Replacing residues in a nanobody, step by step

The target is an ABC-type glycine betaine transport system substrate-binding domain-containing protein from Enterobacterales.

Target sequence: MRLTSRLLGLLSATLLFTASVHAAPLILATKSFTEQHILSALTVQYLQKKGFQVQPQTNIATVISRNAMINKQVDMTWEYTGTSLIIFNHIKERMTPEQSYETVKRLDAKHGLVWLKPADMNNTYAFAMQRKRAEDEHINTMTF

Starting nanobody, numbered sequentially rather than by an antibody scheme: EVQLVESGGGLVQAGGSLRLSCVASGIISSNNLMAWYRQPPGNERDWVATIMGGLTEYADSVKGRFTVSRDNAKNTLYLQMNSLEPEDTATYYCWDFRRRIWGQGTLVTVSS

This is the structural model for those sequences.
Amino acid sequence: MRLTSRLLGLLSATLLFTASVHAAPLILATKSFTEQHILSALTVQYLQKKGFQVQPQTNIATVISRNAMINKQVDMTWEYTGTSLIIFNHIKERMTPEQSYETVKRLDAKHGLVWLKPADMNNTYAFAMQRKRAEDEHINTMTF
Amino acid sequence: EVQLVESGGGLVQAGGSLRLSCVASGIISSNNLMAWYRQPPGNERDWVATIMGGLTEYADSVKGRFTVSRDNAKNTLYLQMNSLEPEDTATYYCWDFRRRIWGQGTLVTVSS
């Protein structure tokens, strides 16, 4: 009689774990100004609907964001193509917005960065990702 | 596996100071992007400060009062907190962007 009561008590206590399967969050570097916060919120909602976990990190300035993406500490950001063209790639030639985007996309690929442009956005401002993370997560387009 | 351990929290009166430490069990270097976050009671985790190399950034609420720094020889990130206010009451966390890991946190309580 005493043994059966203890066995029932032990069995009821042994199954408390459910394993959750989740990927490491995508880190989105967000600059401090209002447009960046809006784009960040839209990006988080879009990617969460696609099943990704996204962690926005605010107040990551342009130089920090660039270096952190190159060395895989940040996965993605919204950036002006002119900033990458002129500041990071040292191109002084004036270009159209389309030429700037295509030039930056080509040059930044050498640093392990990929540029994605949503179909409904102009070429002066685009989405950049660390290439390995984009490949691992199968992110090759952005559609809002 | 690298772990982060925060320490230096405690009870302090408004206007006081504390220095928090975040000790890594592995090497952190100057190009390692690190941050301090805090979680006030009953609220979400908020960004406080970021450091990478010689570059630092601060939340508006702490600018001029808090200073983030790093000692690479000790694998330690610091947060010097001055002129503490009751609104600074939170659990403070260290975050390593390279390794994508949190510390366990240290509680700071600022009394009026």

All structures and outcomes here are computed predictions, untested by experiment.

Binder Leu33 in CDR1 rests against target Ile64 and Gln73, while binder Tyr58 grazes target Asn59. Are Leu33Thr and Tyr58Ser likely to strengthen binding? No, they are predicted to weaken it greatly, so the starting design remains the incumbent, the best so far and the base for the next step. Thr33 keeps a backbone hydrogen bond to Gln73 and adds another hydrogen bond, but loses leucine's packing; Ser58 makes no lasting contact. The polar bond may be poor compensation for lost nonpolar contact.

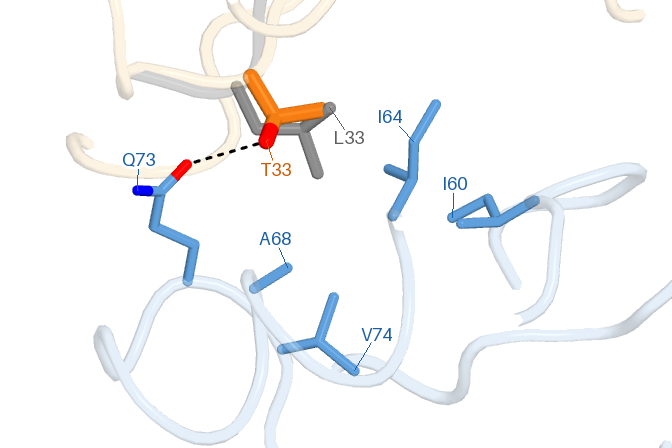
Leu33Thr, with the old side chain gray, the new one orange, and target residues including Ile64 and Gln73 blue. The close-ups each come from a single predicted structure, whose polar contacts are dashed; the text counts only contacts that most of the models share.

Binder Leu33 shares target Gln73 with Arg98 of CDR3. Would I regret ordering Leu33Lys with Arg98Asn? Probably; predicted binding gets far worse. The variant cannot be placed reliably, so contacts offer no explanation, though a charge beside target Ile64 could be costly.

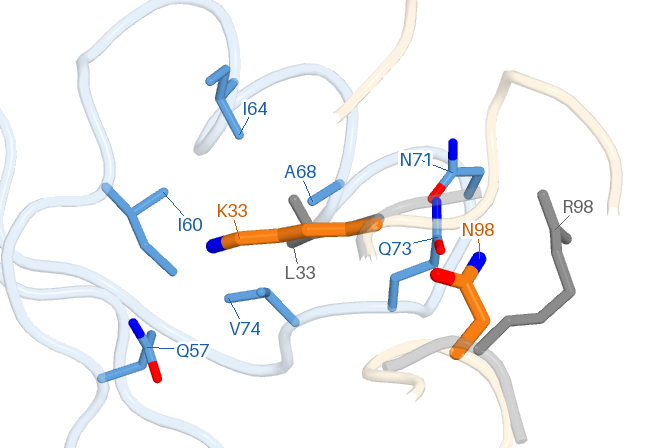
Leu33Lys and Arg98Asn laid onto the incumbent's pose, near target Ile64 and Gln73.

In CDR3, Phe97 touches target Ile27, Gln57, Gln73 and Val74. Binder Arg100 touches Ile27, hydrogen-bonds to the target backbone at Pro25 and Lys72, and forms a salt bridge with target Asp75. Would Phe97Leu and Arg100Thr compromise the binder's hold? Unlikely; the modelled hold tightens, and this becomes the incumbent. Leu97 retains Ile27 and Gln57, Thr100 only brushes Pro25, and binder Arg98 inherits the departed arginine's partners. Binder Asn31 loses its bond to Gln73, but it and binder Met52 gain target Asn71, while binder Leu55 reaches target Val63. The benefit may come from this wider resettling.

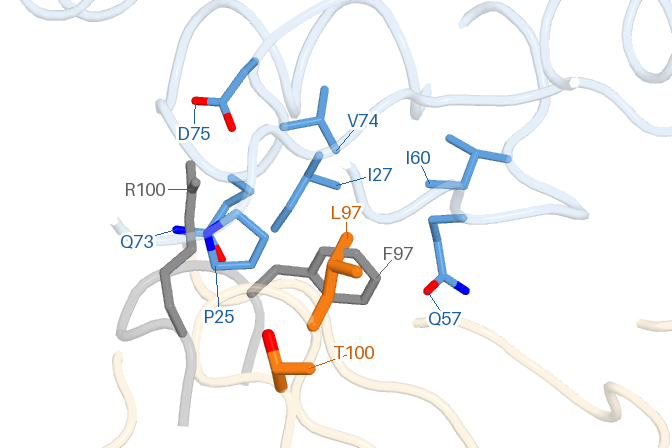
Phe97Leu and Arg100Thr with target Pro25, Ile27, Gln57 and Asp75.

Binder Thr56 skims target Ile64, and binder Leu97 lies against target Ile27 and Gln57. May I ask whether Thr56Ala with Leu97Glu is bad news for binding? Yes, the prediction is worse. The binder adopts a different pose, with Ala56's backbone bonding to target Gln45 and Glu97 meeting target Met121 and Asn122. A carboxylate plausibly fits poorly beside nonpolar Ile27.

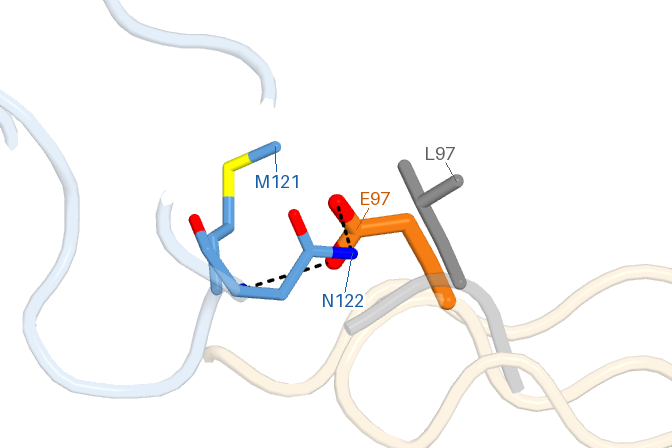
Leu97Glu near target Met121 and Asn122, with the old binder laid onto the new pose.

Asn31 in CDR1 leans on target Asn71, and binder Leu97 on target Ile27 and Gln57. After Asn31Ser and Leu97Asn, does the nanobody bind more or less avidly? Far less avidly, by prediction. No dependable pose emerges. Asparagine is near leucine in size, so its polarity may be the trouble, although shortening residue 31 could contribute.

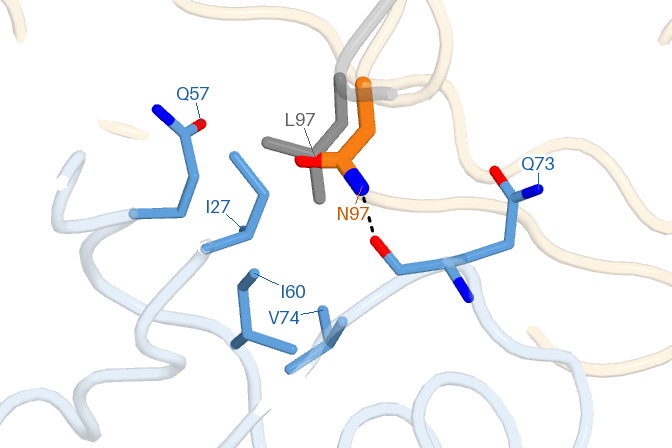
Leu97Asn with target Ile27, Gln57 and Val74.

Binder Arg98 now holds target Asp75 and the backbone of Pro25 and Lys72, while its neighbour Leu97 covers target Ile27 and Gln57. Are Leu97Asn and Arg98Phe likely to strengthen binding? No, it is expected to weaken sharply. The binding geometry is uncertain, but phenylalanine can supply neither arginine's charge nor its side-chain hydrogen bonds.

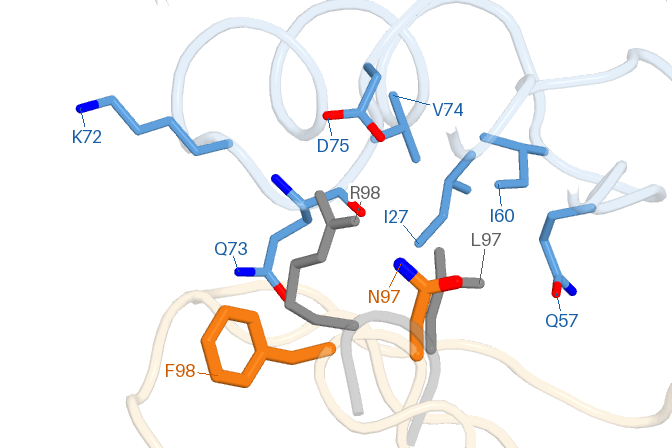
Arg98Phe and Leu97Asn laid onto the incumbent's pose, near target Ile27, Lys72 and Asp75.

Leu55 in CDR2 sits on a target helix at Val63, Ile64 and Asn67; binder Leu97 meets the strand residues Ile27 and Gln57. Would I regret ordering Leu55Phe with Leu97Phe? Not really; predicted binding is about the same, and the incumbent stays. Phe55 keeps the same partners, and Phe97 contacts target Gln57 and Ile60. Binder Thr50 gains Ile64, while framework Tyr37 loses its hydrogen bond to Gln57. The gains and losses may cancel.

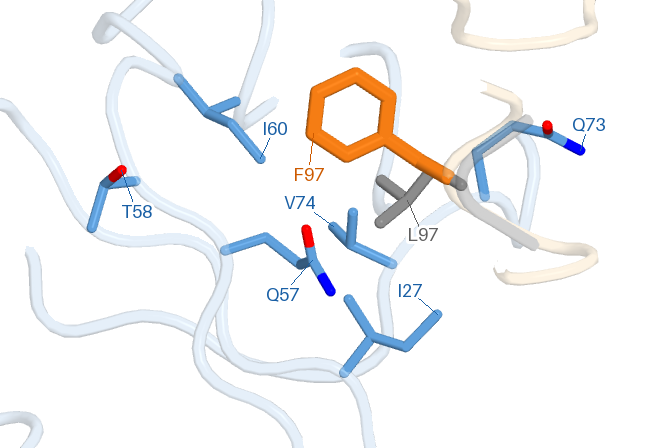
Leu97Phe with target Ile27, Gln57 and Ile60.

Binder Leu33 and Arg98 both press against target Gln73, and the arginine pairs with target Asp75. Would Leu33Gly and Arg98Ile compromise the hold? Yes, the model suggests, and severely. It finds no convincing placement, perhaps because glycine has no side chain to pack and isoleucine cannot form a salt bridge.

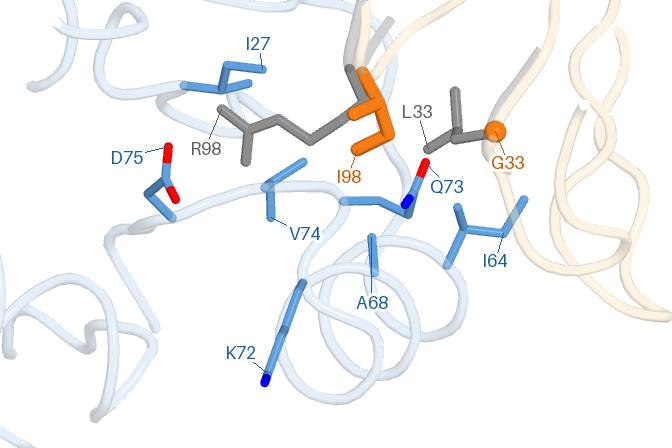
Arg98Ile and Leu33Gly laid onto the incumbent's pose, near target Ile64, Gln73 and Asp75.

With binder Leu55 on target Val63, Ile64 and Asn67, and binder Leu97 on target Ile27 and Gln57, might I ask whether Leu55Phe with Leu97Ile is bad news? Yes, computed binding is worse. Both positions keep their partners, and Ile97 adds target Gln73. However, binder Trp95 loses its hydrogen bond to Gln57, and binder Arg98 loses its bonds to the target backbone. These indirect losses may outweigh the preserved packing.

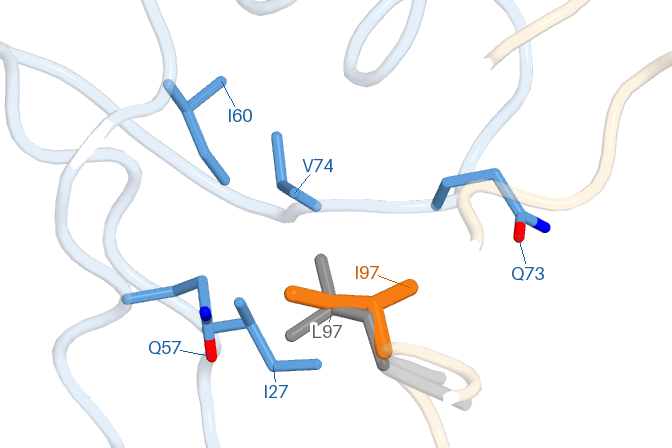
Leu97Ile with target Ile27, Gln57 and Gln73.

Binder Asn31 touches target Asn71, and binder Arg98 bridges to target Asp75. After Asn31Tyr and Arg98Ser, is binding more or less avid? Much less avid, in the model, with no trustworthy pose. Short, uncharged serine probably cannot replace arginine's bonds, though the bulky tyrosine may share the blame.

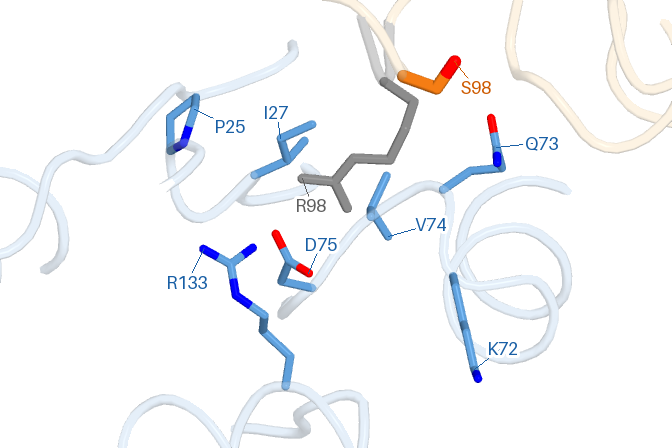
Arg98Ser laid onto the incumbent's pose, near target Pro25, Lys72 and Asp75.

Asn32 in CDR1 lightly contacts target Gln73, while binder Leu97 rests on target Ile27 and Gln57. Are Asn32Ile and Leu97Pro likely to strengthen binding? No, a large loss is predicted. There are no reliable contacts to inspect, but proline restricts the backbone and could distort CDR3 right beside Arg98.

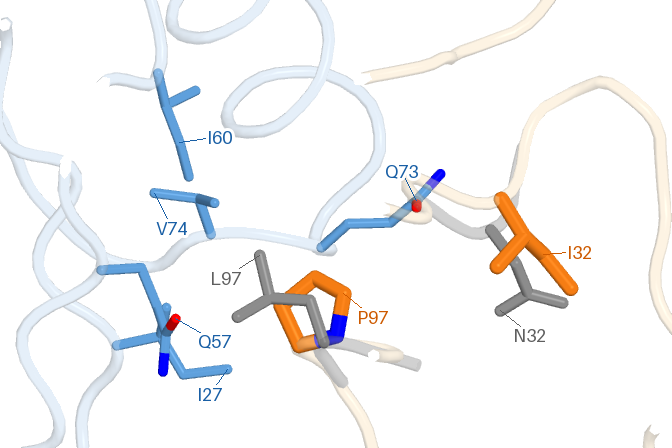
Leu97Pro and Asn32Ile with target Ile27, Gln57 and Gln73.

Trp95 in CDR3 hydrogen-bonds to target Gln57, which binder Leu97 touches along with target Ile27. Would I regret ordering Trp95Phe with Leu97Ile? No, predicted binding improves, and both replacements enter the incumbent. Phe95 gives up the bond and scarcely reaches Gln57, Ile97 keeps leucine's partners, and binder Thr50 gains target Ile64. The contacts do not fully explain the gain. Since Leu97Ile fared worse alongside Leu55Phe, its companion seems to matter; perhaps the smaller ring at 95 allows a closer fit.

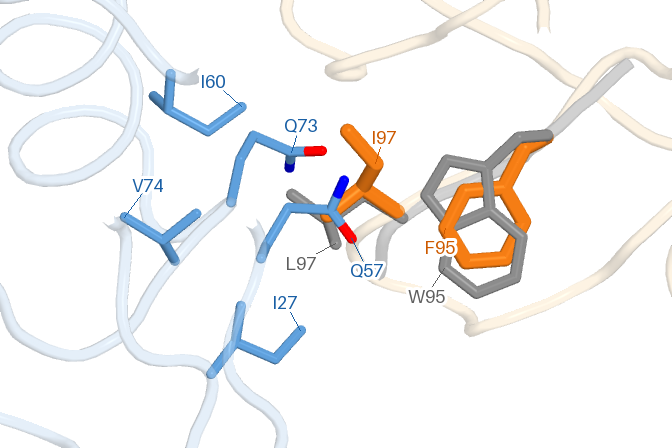
Leu97Ile and Trp95Phe with target Ile27, Gln57 and Ile60.

Met52 in CDR2 lies along the target helix at Asn67, Ala68 and Asn71, and binder Ile97 covers target Ile27 and Gln57. Would Met52Gln and Ile97Ala compromise the hold? Yes, it is expected to loosen greatly. No clear pose results. Making one side chain polar and trimming the other probably removes nonpolar packing from both helix and strands.

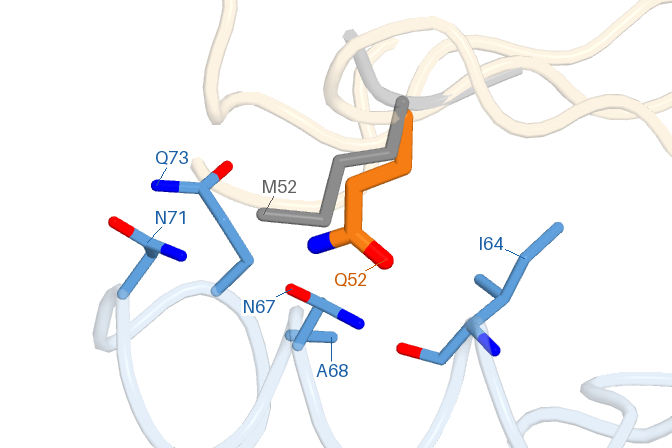
Met52Gln laid onto the incumbent's pose, near target Asn67, Ala68 and Asn71.

Binder Asn32 now hydrogen-bonds to target Gln73, while binder Thr100 has no stable partner. If you don't mind my asking, are Asn32Thr and Thr100Arg bad news? No, they are good news for predicted binding, and the variant becomes the incumbent. Thr32 only grazes Gln73, but Arg100 lies against target Ile27 and Gln55 and hydrogen-bonds to target Gln57, as binder Ile97 leaves Ile27. With Arg98 serving target Asp75, the restored arginine has a different job, which may explain the gain, though Thr32 could contribute.

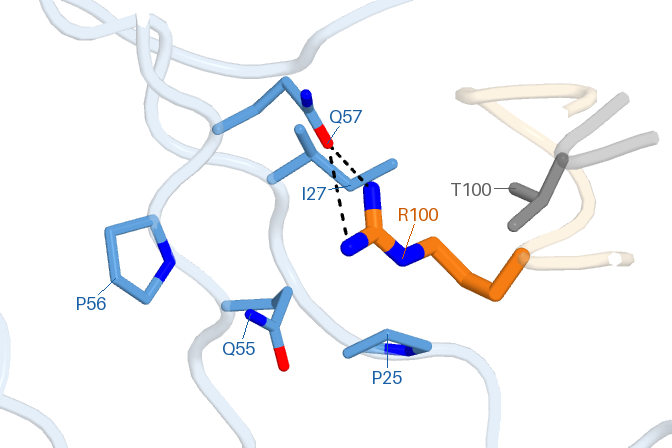
Thr100Arg with target Ile27, Gln55 and Gln57.

Binder Leu33 still holds target Gln73, and binder Arg98 still engages target Asp75 and nearby backbone. After Leu33Phe and Arg98Ser, does the nanobody bind more or less avidly? Far less avidly, the calculation suggests, and its placement is unresolved. Losing arginine's bonds is again a plausible cause, so the ring at 33 cannot be judged separately.

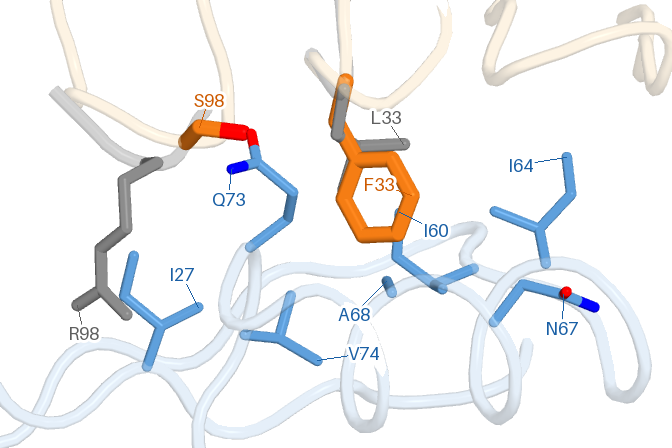
Arg98Ser and Leu33Phe laid onto the incumbent's pose, near target Ile27, Ile64 and Gln73.

Binder Ile97 touches target Gln57, and binder Arg100 spans target Ile27, Gln55 and Gln57. Are Ile97Thr and Arg100Ser likely to strengthen binding? No, they are predicted to weaken it. Thr97 contacts Ile27 and Gln57, and Ser100 hydrogen-bonds to Gln55, but this apparently falls short of arginine's long packing surface and its bond to Gln57.

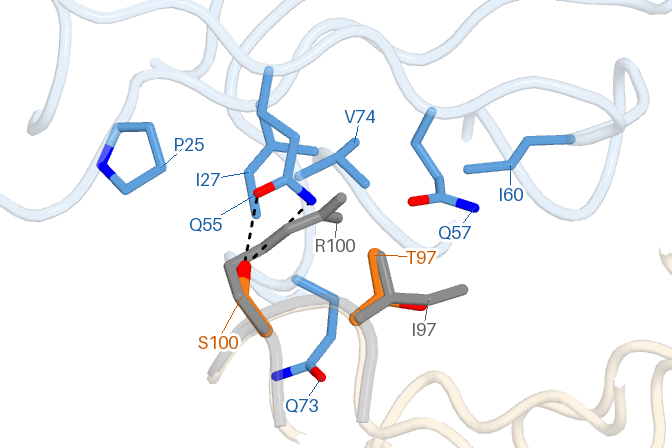
Ile97Thr and Arg100Ser with target Ile27, Gln55 and Gln57.

The best design overall is the incumbent produced by Asn32Thr and Thr100Arg. It differs from the start by Asn32Thr, Trp95Phe and Phe97Ile, and is predicted to bind far better, with a confidently modelled interface.

Final sequence: EVQLVESGGGLVQAGGSLRLSCVASGIISSNTLMAWYRQPPGNERDWVATIMGGLTEYADSVKGRFTVSRDNAKNTLYLQMNSLEPEDTATYYCFDIRRRIWGQGTLVTVSS

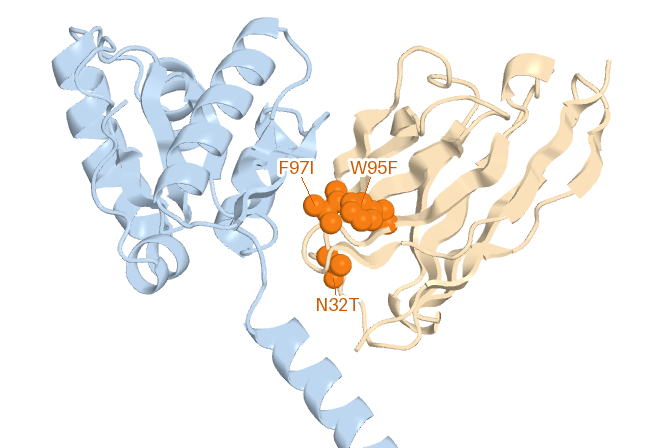
The final complex, with the target pale blue, the binder pale orange, and side chains that differ from the start as orange spheres.

The predictions favor arginine at binder position 98, reaching target Asp75 and the backbone of Pro25 and Lys72 despite the like charge of nearby target Arg133. They favor another arginine at 100, across target Ile27, Gln55 and Gln57, and a sizeable nonpolar residue at 97, best seen as isoleucine accompanied by Phe95. Binder Leu33 holds target Gln73, while binder Asn31, Thr50, Met52, Leu55 and Glu57 line the target from Ala61 to Asn71, mostly by packing. Framework Tyr37 and Trp47 meet target Gln57 and Asn59, respectively.

The predictions disfavor replacing Arg98 or Leu33, making Met52 polar, and putting a polar, charged or tiny residue or proline at 97. Every step pairs two replacements, so these preferences are inferences, firmest where a pattern recurs with different companions.